Q: A tryptophan sits on a strand of the target, acetone carboxylase from Actinomycetes, whose sequence here may be just one domain. What does a nanobody need to suit the surface around it?

Target: MTLFDDTSGPDELICSSKGCTAPAAHEVRWNNPKLHTPDRRKVWLACDAHEPTLRGFLDARDFYRETVSL

Starting nanobody: QVQLVESGGGLVQPGGSLRLSCAASGFAFADFDMTWVRQAPGKGPEWIADINKYGRIHRDDSTKGRFTISRDNAKNTLYLQMTSLKPEDTALYYCTAETETVDPDEDYIEYRGPGTQVTVSS

The predicted pose of the binder on its target:
């Protein structure tokens, strides 16, 4: 374990929708082909209520790839 | 007049260390998700690590024990500390920035720097 391992962070498992404080239940995995390498997966966290909203935002841009339950 | 400017690259012997910097200006650096990417000659780009606006880090497994990403929001600078360098690490290293927070009414913004060359050779 390195001195600066990111596993030491606080409870960051909160829904990524602006203003939401609900615990995340899903990882919404996505990729922007203009910026990201093809194999990279960016992750936004989502509660049950906001997973469809975050997925829809990404899907409209062809960025959405998959949702994985936590 | 947005700028991302990488520095700290150069020629280094195998086993050596380098610290790369990515200096940002013209945007609210503290609100952006920052990423290091590398691209070797004749190869596609390869993601190394990212660090979000809250300091949460994700790293590629192949360099996880040797490369450490960090950011200093007061200096608008992203860093990559590289150790135990190998010839396979020879590449152009560049940073990217993108907005992280999702709001249905908020635009997604992205920037990319020109990169700094790292060459690991005897």
């Amino acid at each position: 374990m390195t001195l600066f391992d990111d596993t030491s962070g606080p409870d960051e498992l909160i829904c990524s929708s602006k203003g939401c404080t609900a615990p995340a239940a899903h990882e919404v995995r996505w990729n922007n082909p203009k910026l990201h390498t093809p194999d990279r997966r960016k992750v936004w966290l989502a509660c049950d209520a906001h997973e469809p909203t975050l997925r829809g935002f990404l899907d409209a841009r062809d960025f959405y790839r998959e949702t994985v339950s936590l | 007049q947005v700028q991302l400017v990488e520095s700290g690259g150069g020629l280094v012997q195998p086993g050596g260390s380098l610290r790369l910097s990515c200096a940002a200006s013209g945007f609210a650096f503290a609100d952006f998700d920052m990423t290091w990417v590398r691209q070797a000659p004749g190869k596609g780009p390869e993601w190394i690590a990212d660090i979000n606006k809250y300091g949460r880090i994700h790293r590629d497994d192949s360099t996880k024990g040797r490369f450490t990403i960090s950011r200093d929001n007061a200096k608008n600078t992203l860093y990559l500390q590289m150790t135990s360098l190998k010839p396979e690490d020879t590449a152009l290293y560049y940073c990217t920035a993108e907005t992280e927070t999702v709001d249905p009414d908020e635009d997604y913004i992205e920037y990319r720097g020109p990169g700094t060359q790292v060459t690991v050779s005897s």

A: Each round tests mutations against the working design, the best so far. All structures and outcomes are computed, not measured. Numbering runs sequentially along each chain and follows no antibody scheme.

Q: What does P104M do, in the binder's CDR3?

A: It is expected to leave affinity about the same. Neither the starting design nor the mutant has a reliable pose, so there are no contacts to compare. The start remains the working design.

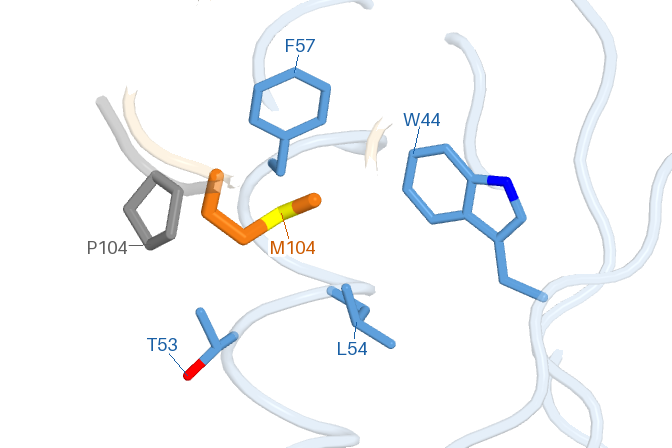
P104M, with the old side chain in gray, the new one in orange and target Trp44, Thr53, Leu54 and Phe57 in blue. In every panel, a dashed line is a polar contact in that particular model; the text counts only contacts that most of the models share.

Q: And D33W/T35W, in CDR1?

A: This pair is expected to reduce affinity and is dropped. The large rings may be hard to accommodate, but neither design is placed well enough to tell.

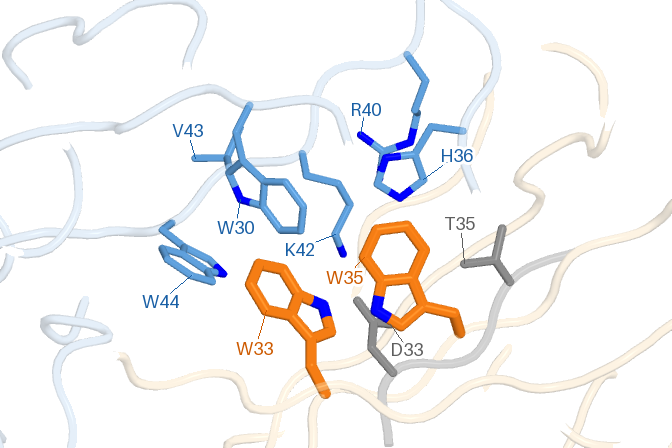
D33W/T35W with target Trp30, Arg40, Lys42 and Trp44.

Q: What about T101I/P104M/Y108I, in CDR3?

A: Together they are expected to enhance affinity, and all enter the working design. A credible pose appears, with binder Ile101 against target Lys18 and binder Met104 on Thr53 and Phe57 of the target helix. Binder Ile108 has no consistent partner. Nonpolar packing plausibly helps, though P104M did little alone and no single mutation can take the credit.

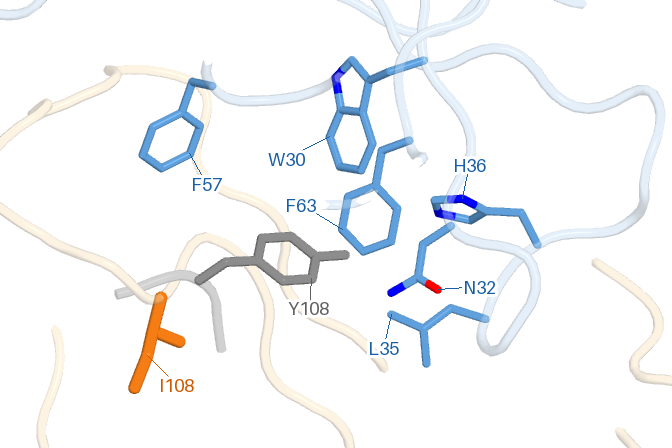
Y108I with target Trp30, Leu35, Phe57 and Phe63.

Q: How does N52L/I109L fare?

A: It is expected to reduce affinity and is set aside. Binder Asn52, in CDR2, has no settled contact, but Ile109, in CDR3, rests among target Trp30, Trp44, Phe57 and Phe63. The mutant's pose is uncertain. Leucine's different branching may fit that aromatic patch less well, though either mutation could be responsible.

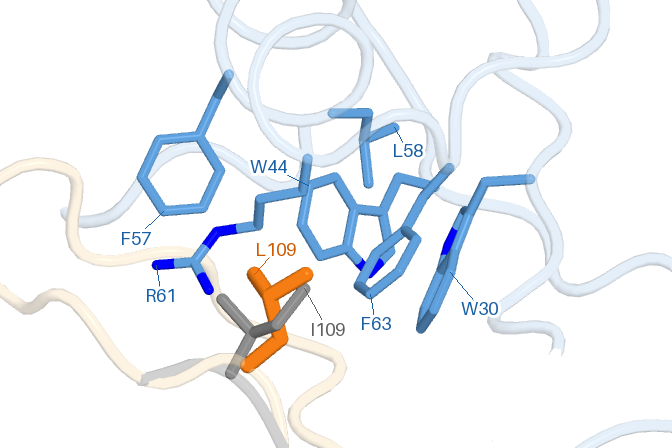
I109L with target Trp30, Trp44, Phe57 and Phe63.

Q: E100D shortens a CDR3 side chain and keeps its charge. What happens?

A: Reduced affinity is expected, so Glu100 stays. It only grazes target Ser16, yet with aspartate the binder cannot be placed reliably. The contacts do not explain this.

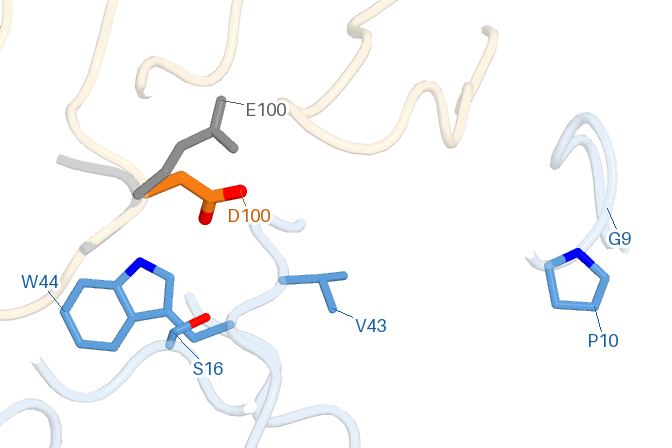
E100D with target Ser16, Val43 and Trp44.

Q: And D50Q, in CDR2?

A: This is expected to reduce affinity sharply. Binder Asp50 forms a salt bridge with target Arg40, while the mutant has no dependable pose. Glutamine can hydrogen-bond but is neutral, so the charge probably matters. Asp50 is retained.

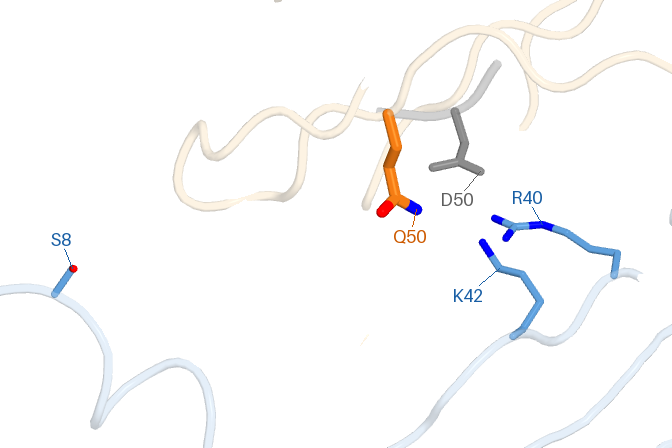
D50Q with target Ser8, Arg40 and Lys42.

Q: What comes of Y54F, also in CDR2?

A: Affinity is expected to hold about level. Binder Tyr54 hydrogen-bonds to target Glu12, whereas phenylalanine lies against target Asp11. The hydroxyl seems dispensable in this pose, but the working design keeps tyrosine.

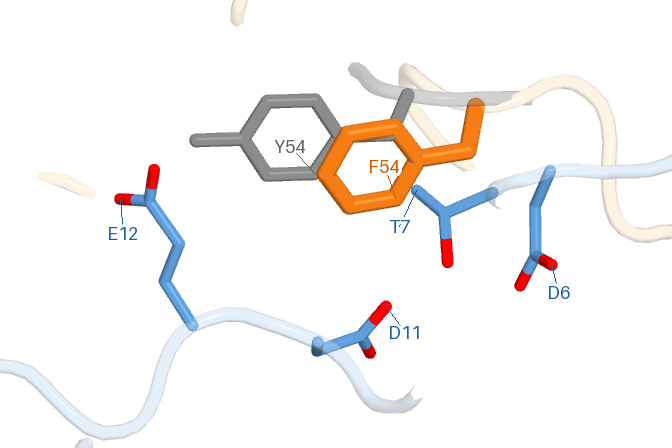
Y54F with target Asp11 and Glu12.

Q: What about N52D/T99S, spanning CDR2 and CDR3?

A: The pair is expected to enhance affinity and is carried forward. Binder Asp52 now brushes target Phe4, and position 99 trades a backbone hydrogen bond to target Trp44 for a faint touch.

The pose also shifts. Binder Tyr54 settles against target Leu13 and Leu45 and hydrogen-bonds to the backbone of Ile14. Binder Thr96, Asp107 and Ile109 lose their respective holds on target Leu35, Arg61 and Trp30, and binder Ile108 now occupies the aromatic patch. The gain may come from this reseating, which cannot be assigned to either mutation alone.

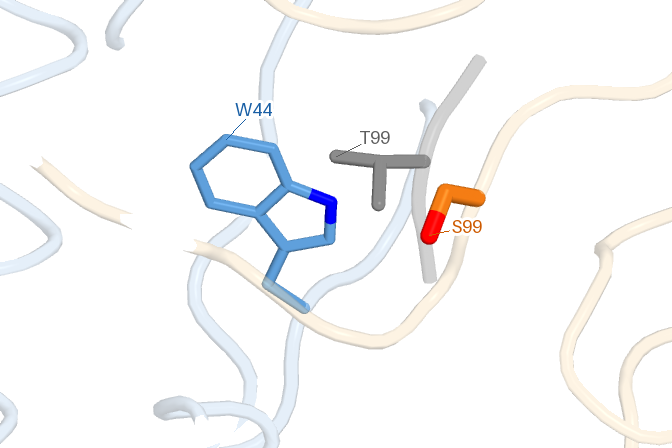
T99S with target Trp44.

Q: What does E106L do in CDR3?

A: It is expected to reduce affinity greatly and is discarded. Both side chains merely skim target Phe57, so leucine finds no real packing. Binder Glu100 also loses its backbone hydrogen bond to target Ser16, which suggests an indirect effect on the loop's shape.

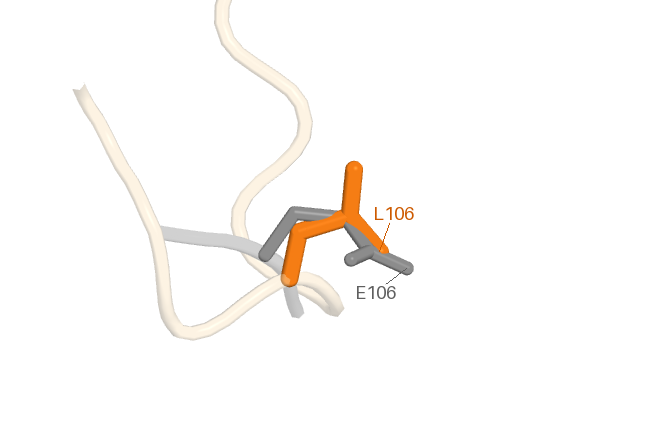
E106L, with no target residue near enough to draw.

Q: And Y54K/R56T/E100P?

A: These are expected to reduce affinity, so none is kept. Binder Lys54 only brushes target Ser8, Gly9 and Asp11, giving up tyrosine's packing and hydrogen bond. Binder Arg56 lies on target Phe4 and pairs with Glu27, while threonine does neither. Binder Pro100 loses the backbone bond to target Ser16.

The pose moves too, bringing binder Ile109 onto the aromatic patch and parting binder Thr35 and Trp47 from target Arg40. Any of these losses could contribute.

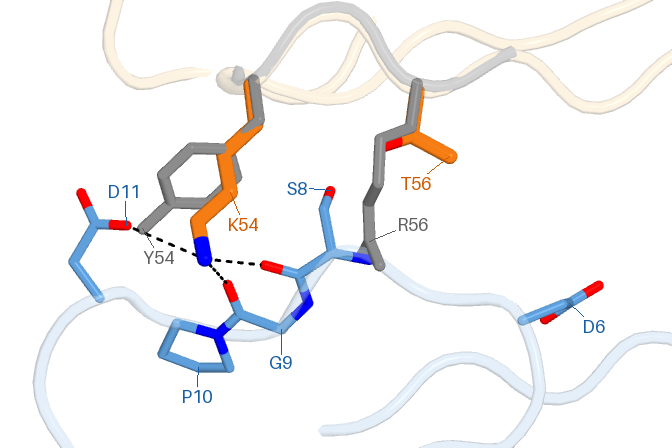
Y54K/R56T with target Ser8, Gly9 and Asp11, the old binder laid onto the new pose.

Q: How about M104P/I108E/E110I, in CDR3?

A: A large reduction in affinity is expected, and the working design stands. Binder Met104 covers target Thr53, Leu54 and Phe57, Ile108 fills the aromatic patch, and Glu110 just reaches target Leu35. The mutant has no trustworthy pose. A charge among aromatic rings and lost helix packing are plausible causes, but they are not separated here.

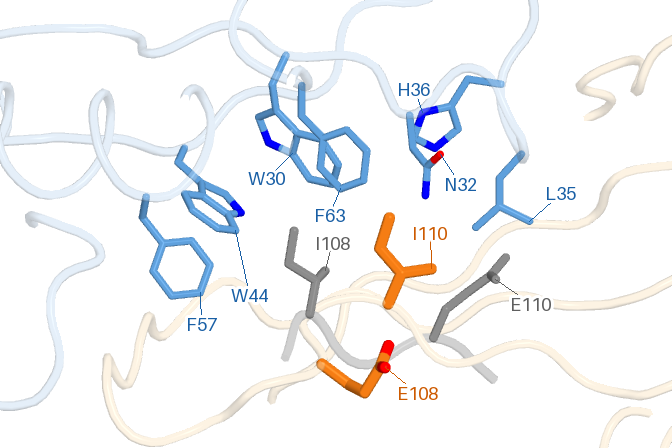
I108E/E110I with target Trp30, Leu35, Trp44, Phe57 and Phe63.

Q: What happens with D103L, in the same loop?

A: It is expected to reduce affinity steeply. Binder Asp103 both lies against target Lys18 and forms a salt bridge with it. Leucine preserves only the packing, which points to the charge pairing as the valuable part. Asp103 stays.

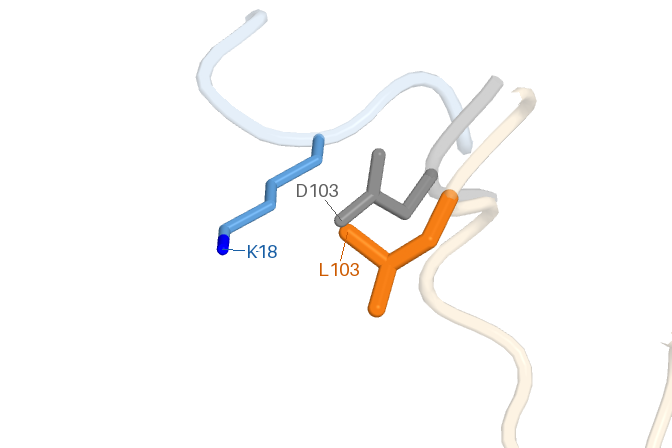
D103L with target Lys18.

Q: And D52N/E106T?

A: This pair is expected to reduce affinity strongly and is not adopted. Binder Asp52 and Glu106 make only glancing contact with target Phe4 and Phe57, respectively, yet replacing them leaves the pose unresolved. Both mutations remove a negative charge, but the direct contacts offer no explanation.

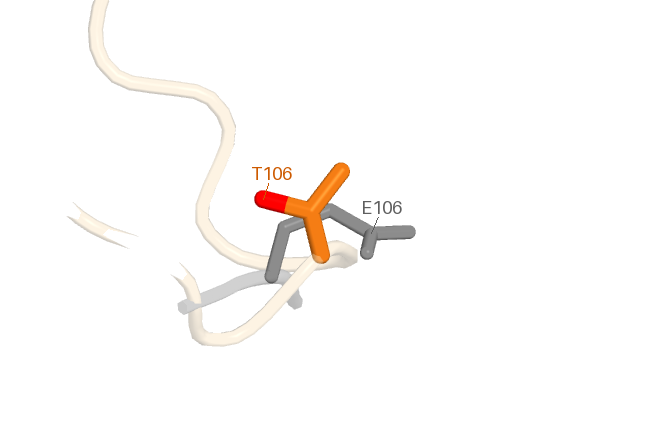
E106T, with no target residue within drawing range.

Q: What does D107P/I108K do in CDR3?

A: Affinity is expected to be much reduced, so both are dropped. Binder position 107 stays peripheral, grazing target Arg61 and, as proline, Phe57 too. Binder Lys108 leaves the aromatic patch, probably because its charge is unwelcome there.

Binder Ile109 moves onto target Trp30 and Trp44, and binder Ser99 gains a backbone bond to Trp44. Meanwhile binder Thr35 loses its bond to target Arg40, and Tyr54 its hold on target Ile14 and Leu45.

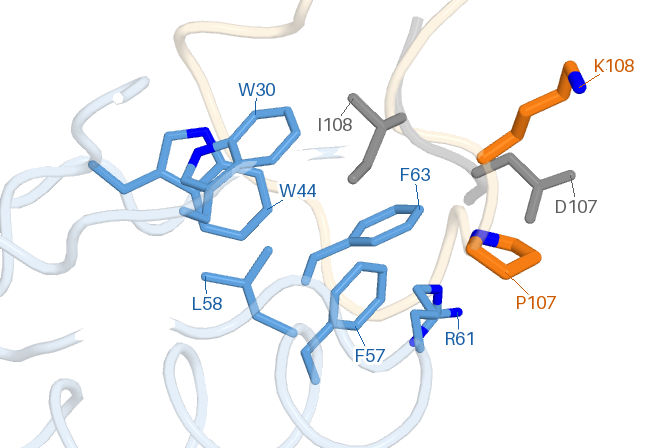
D107P/I108K with target Trp30, Trp44, Phe57, Arg61 and Phe63.

Q: What about I57L/R59T/D107Q?

A: The set is expected to reduce affinity and is left behind. In CDR2, binder Ile57 bonds backbone to backbone with target Asp5 and Asp6, and Arg59 forms a salt bridge with Asp5. None of the replacements, including Gln107, keeps a stable contact. Losing the target's acidic N-terminal stretch is a likely cost.

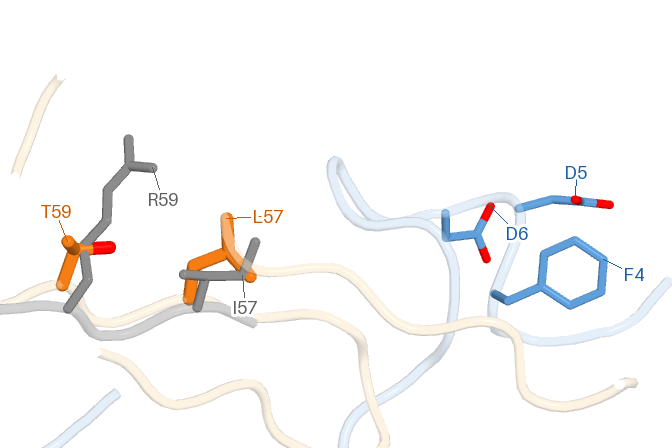
I57L/R59T with target Phe4, Asp5 and Asp6.

Q: And I108V, which removes one carbon?

A: It is expected to reduce affinity severely. Binder Ile108 reaches target Trp30, Trp44, Phe57 and Phe63, whereas valine yields no convincing pose. Being nonpolar is apparently not enough, and the patch seems to need isoleucine's reach as well. Ile108 remains.

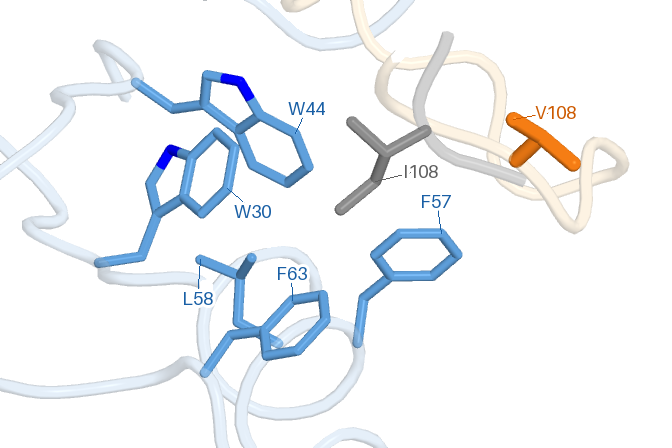
I108V with target Trp30, Trp44, Phe57 and Phe63.

Q: What does E98L do, near the start of CDR3?

A: It is expected to enhance affinity greatly and joins the working design. Binder Glu98 hydrogen-bonds to target His36 and forms a salt bridge with Lys42. Leucine instead nestles against target Trp30 and Lys42.

That lysine finds other partners: binder Asp50 pairs with it, and binder Thr35 switches its hydrogen bond there from target Arg40. Binder Arg59 also adds packing against target Asp5. Giving up a salt bridge seems to pay when nonpolar contact is gained and neighbours can satisfy the charge.

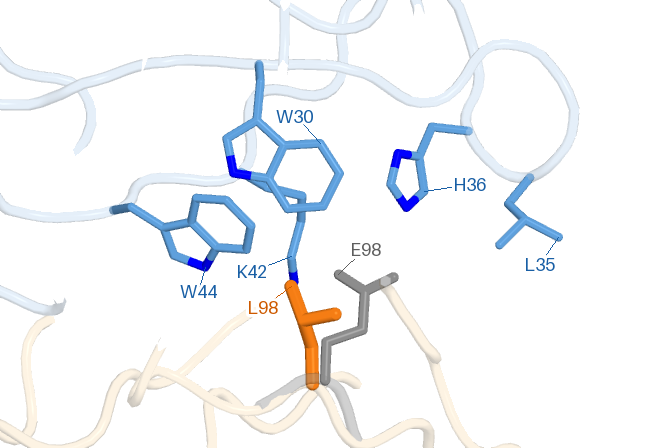
E98L with target Trp30, His36 and Lys42.

Q: How does R59K/E110N fare?

A: It is expected to reduce affinity substantially and is not kept. Binder Lys59 is still positive but loses arginine's packing and salt bridge with target Asp5. Binder Glu110 hydrogen-bonds to target His36, while asparagine only skims Leu35. Binder Tyr54, Arg56 and Ile57 also lose contacts with target Pro10, Phe4 and Asp5, respectively. CDR2 appears to loosen, though either mutation may contribute.

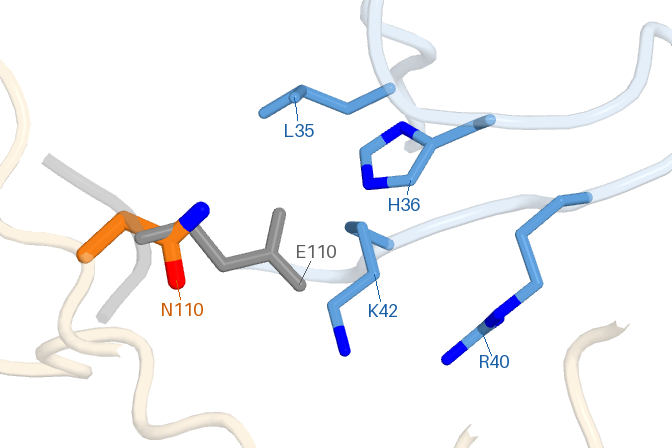
E110N with target Leu35 and His36.

Q: And T35S/Y54V/I108Q?

A: These are expected to reduce affinity heavily, leaving the working design unchanged. Binder Thr35 bonds to target Lys42, Tyr54 spreads over target Pro10, Leu13 and Leu45, and Ile108 fills the aromatic patch. No clear pose survives the mutations. Valine may be too small and glutamine too polar, but their effects cannot be separated from each other or from serine's.

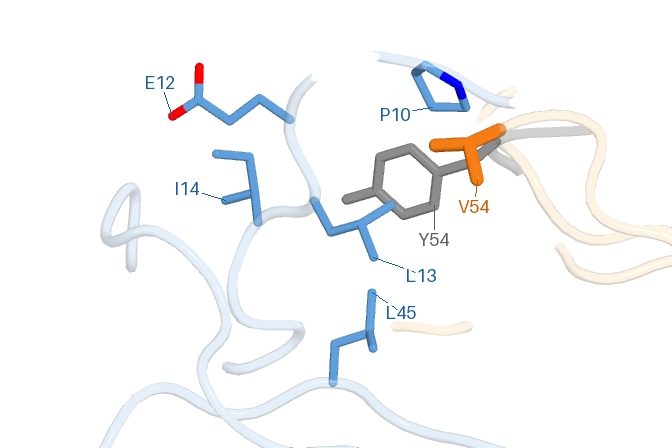
Y54V with target Pro10, Leu13, Ile14 and Leu45, the variant laid onto the earlier design's pose.

Q: Which design comes out best overall?

A: The one carrying N52D/E98L/T99S/T101I/P104M/Y108I. Its predicted affinity is far better than the start's, and its interface is modelled with confidence.

Final nanobody: QVQLVESGGGLVQPGGSLRLSCAASGFAFADFDMTWVRQAPGKGPEWIADIDKYGRIHRDDSTKGRFTISRDNAKNTLYLQMTSLKPEDTALYYCTALSEIVDMDEDIIEYRGPGTQVTVSS

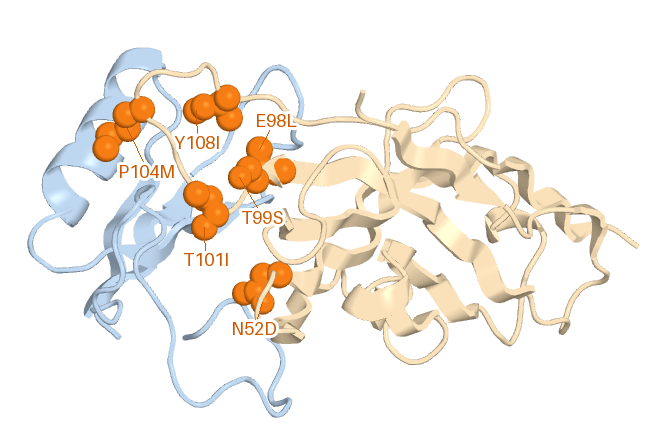
The whole final complex, with the target in pale blue, the binder in pale orange and side chains that differ from the start as orange spheres.

Q: So what does this target want from a binder?

A: The predictions favor a well-fitted nonpolar core in CDR3. Binder Ile108 sits among target Trp30, Trp44, Phe57 and Phe63, with Leu98 on target Trp30 and Lys42, and Met104 on the helix. Binder Val102 adds packing and backbone bonds to target Ser16 and Lys18.

Around that core they favor complementary charges. Acidic side chains at binder positions 33 and 50 meet target Lys42, with Asp50 also reaching Arg40, and binder Asp103 meets target Lys18. Binder Arg56 pairs with target Glu27, and binder Arg59 and Lys64 with target Asp5. An aromatic ring at binder position 54 suits the surface of target Pro10, Leu13 and Leu45.

They disfavor shortening binder Ile108 or neutralizing Asp50 or Asp103, and every combination with a charged residue or glutamine at 108 fares poorly. Binder Glu100 and Glu106 are also best left alone, since replacements there accompany weaker predicted binding despite their sparse contacts.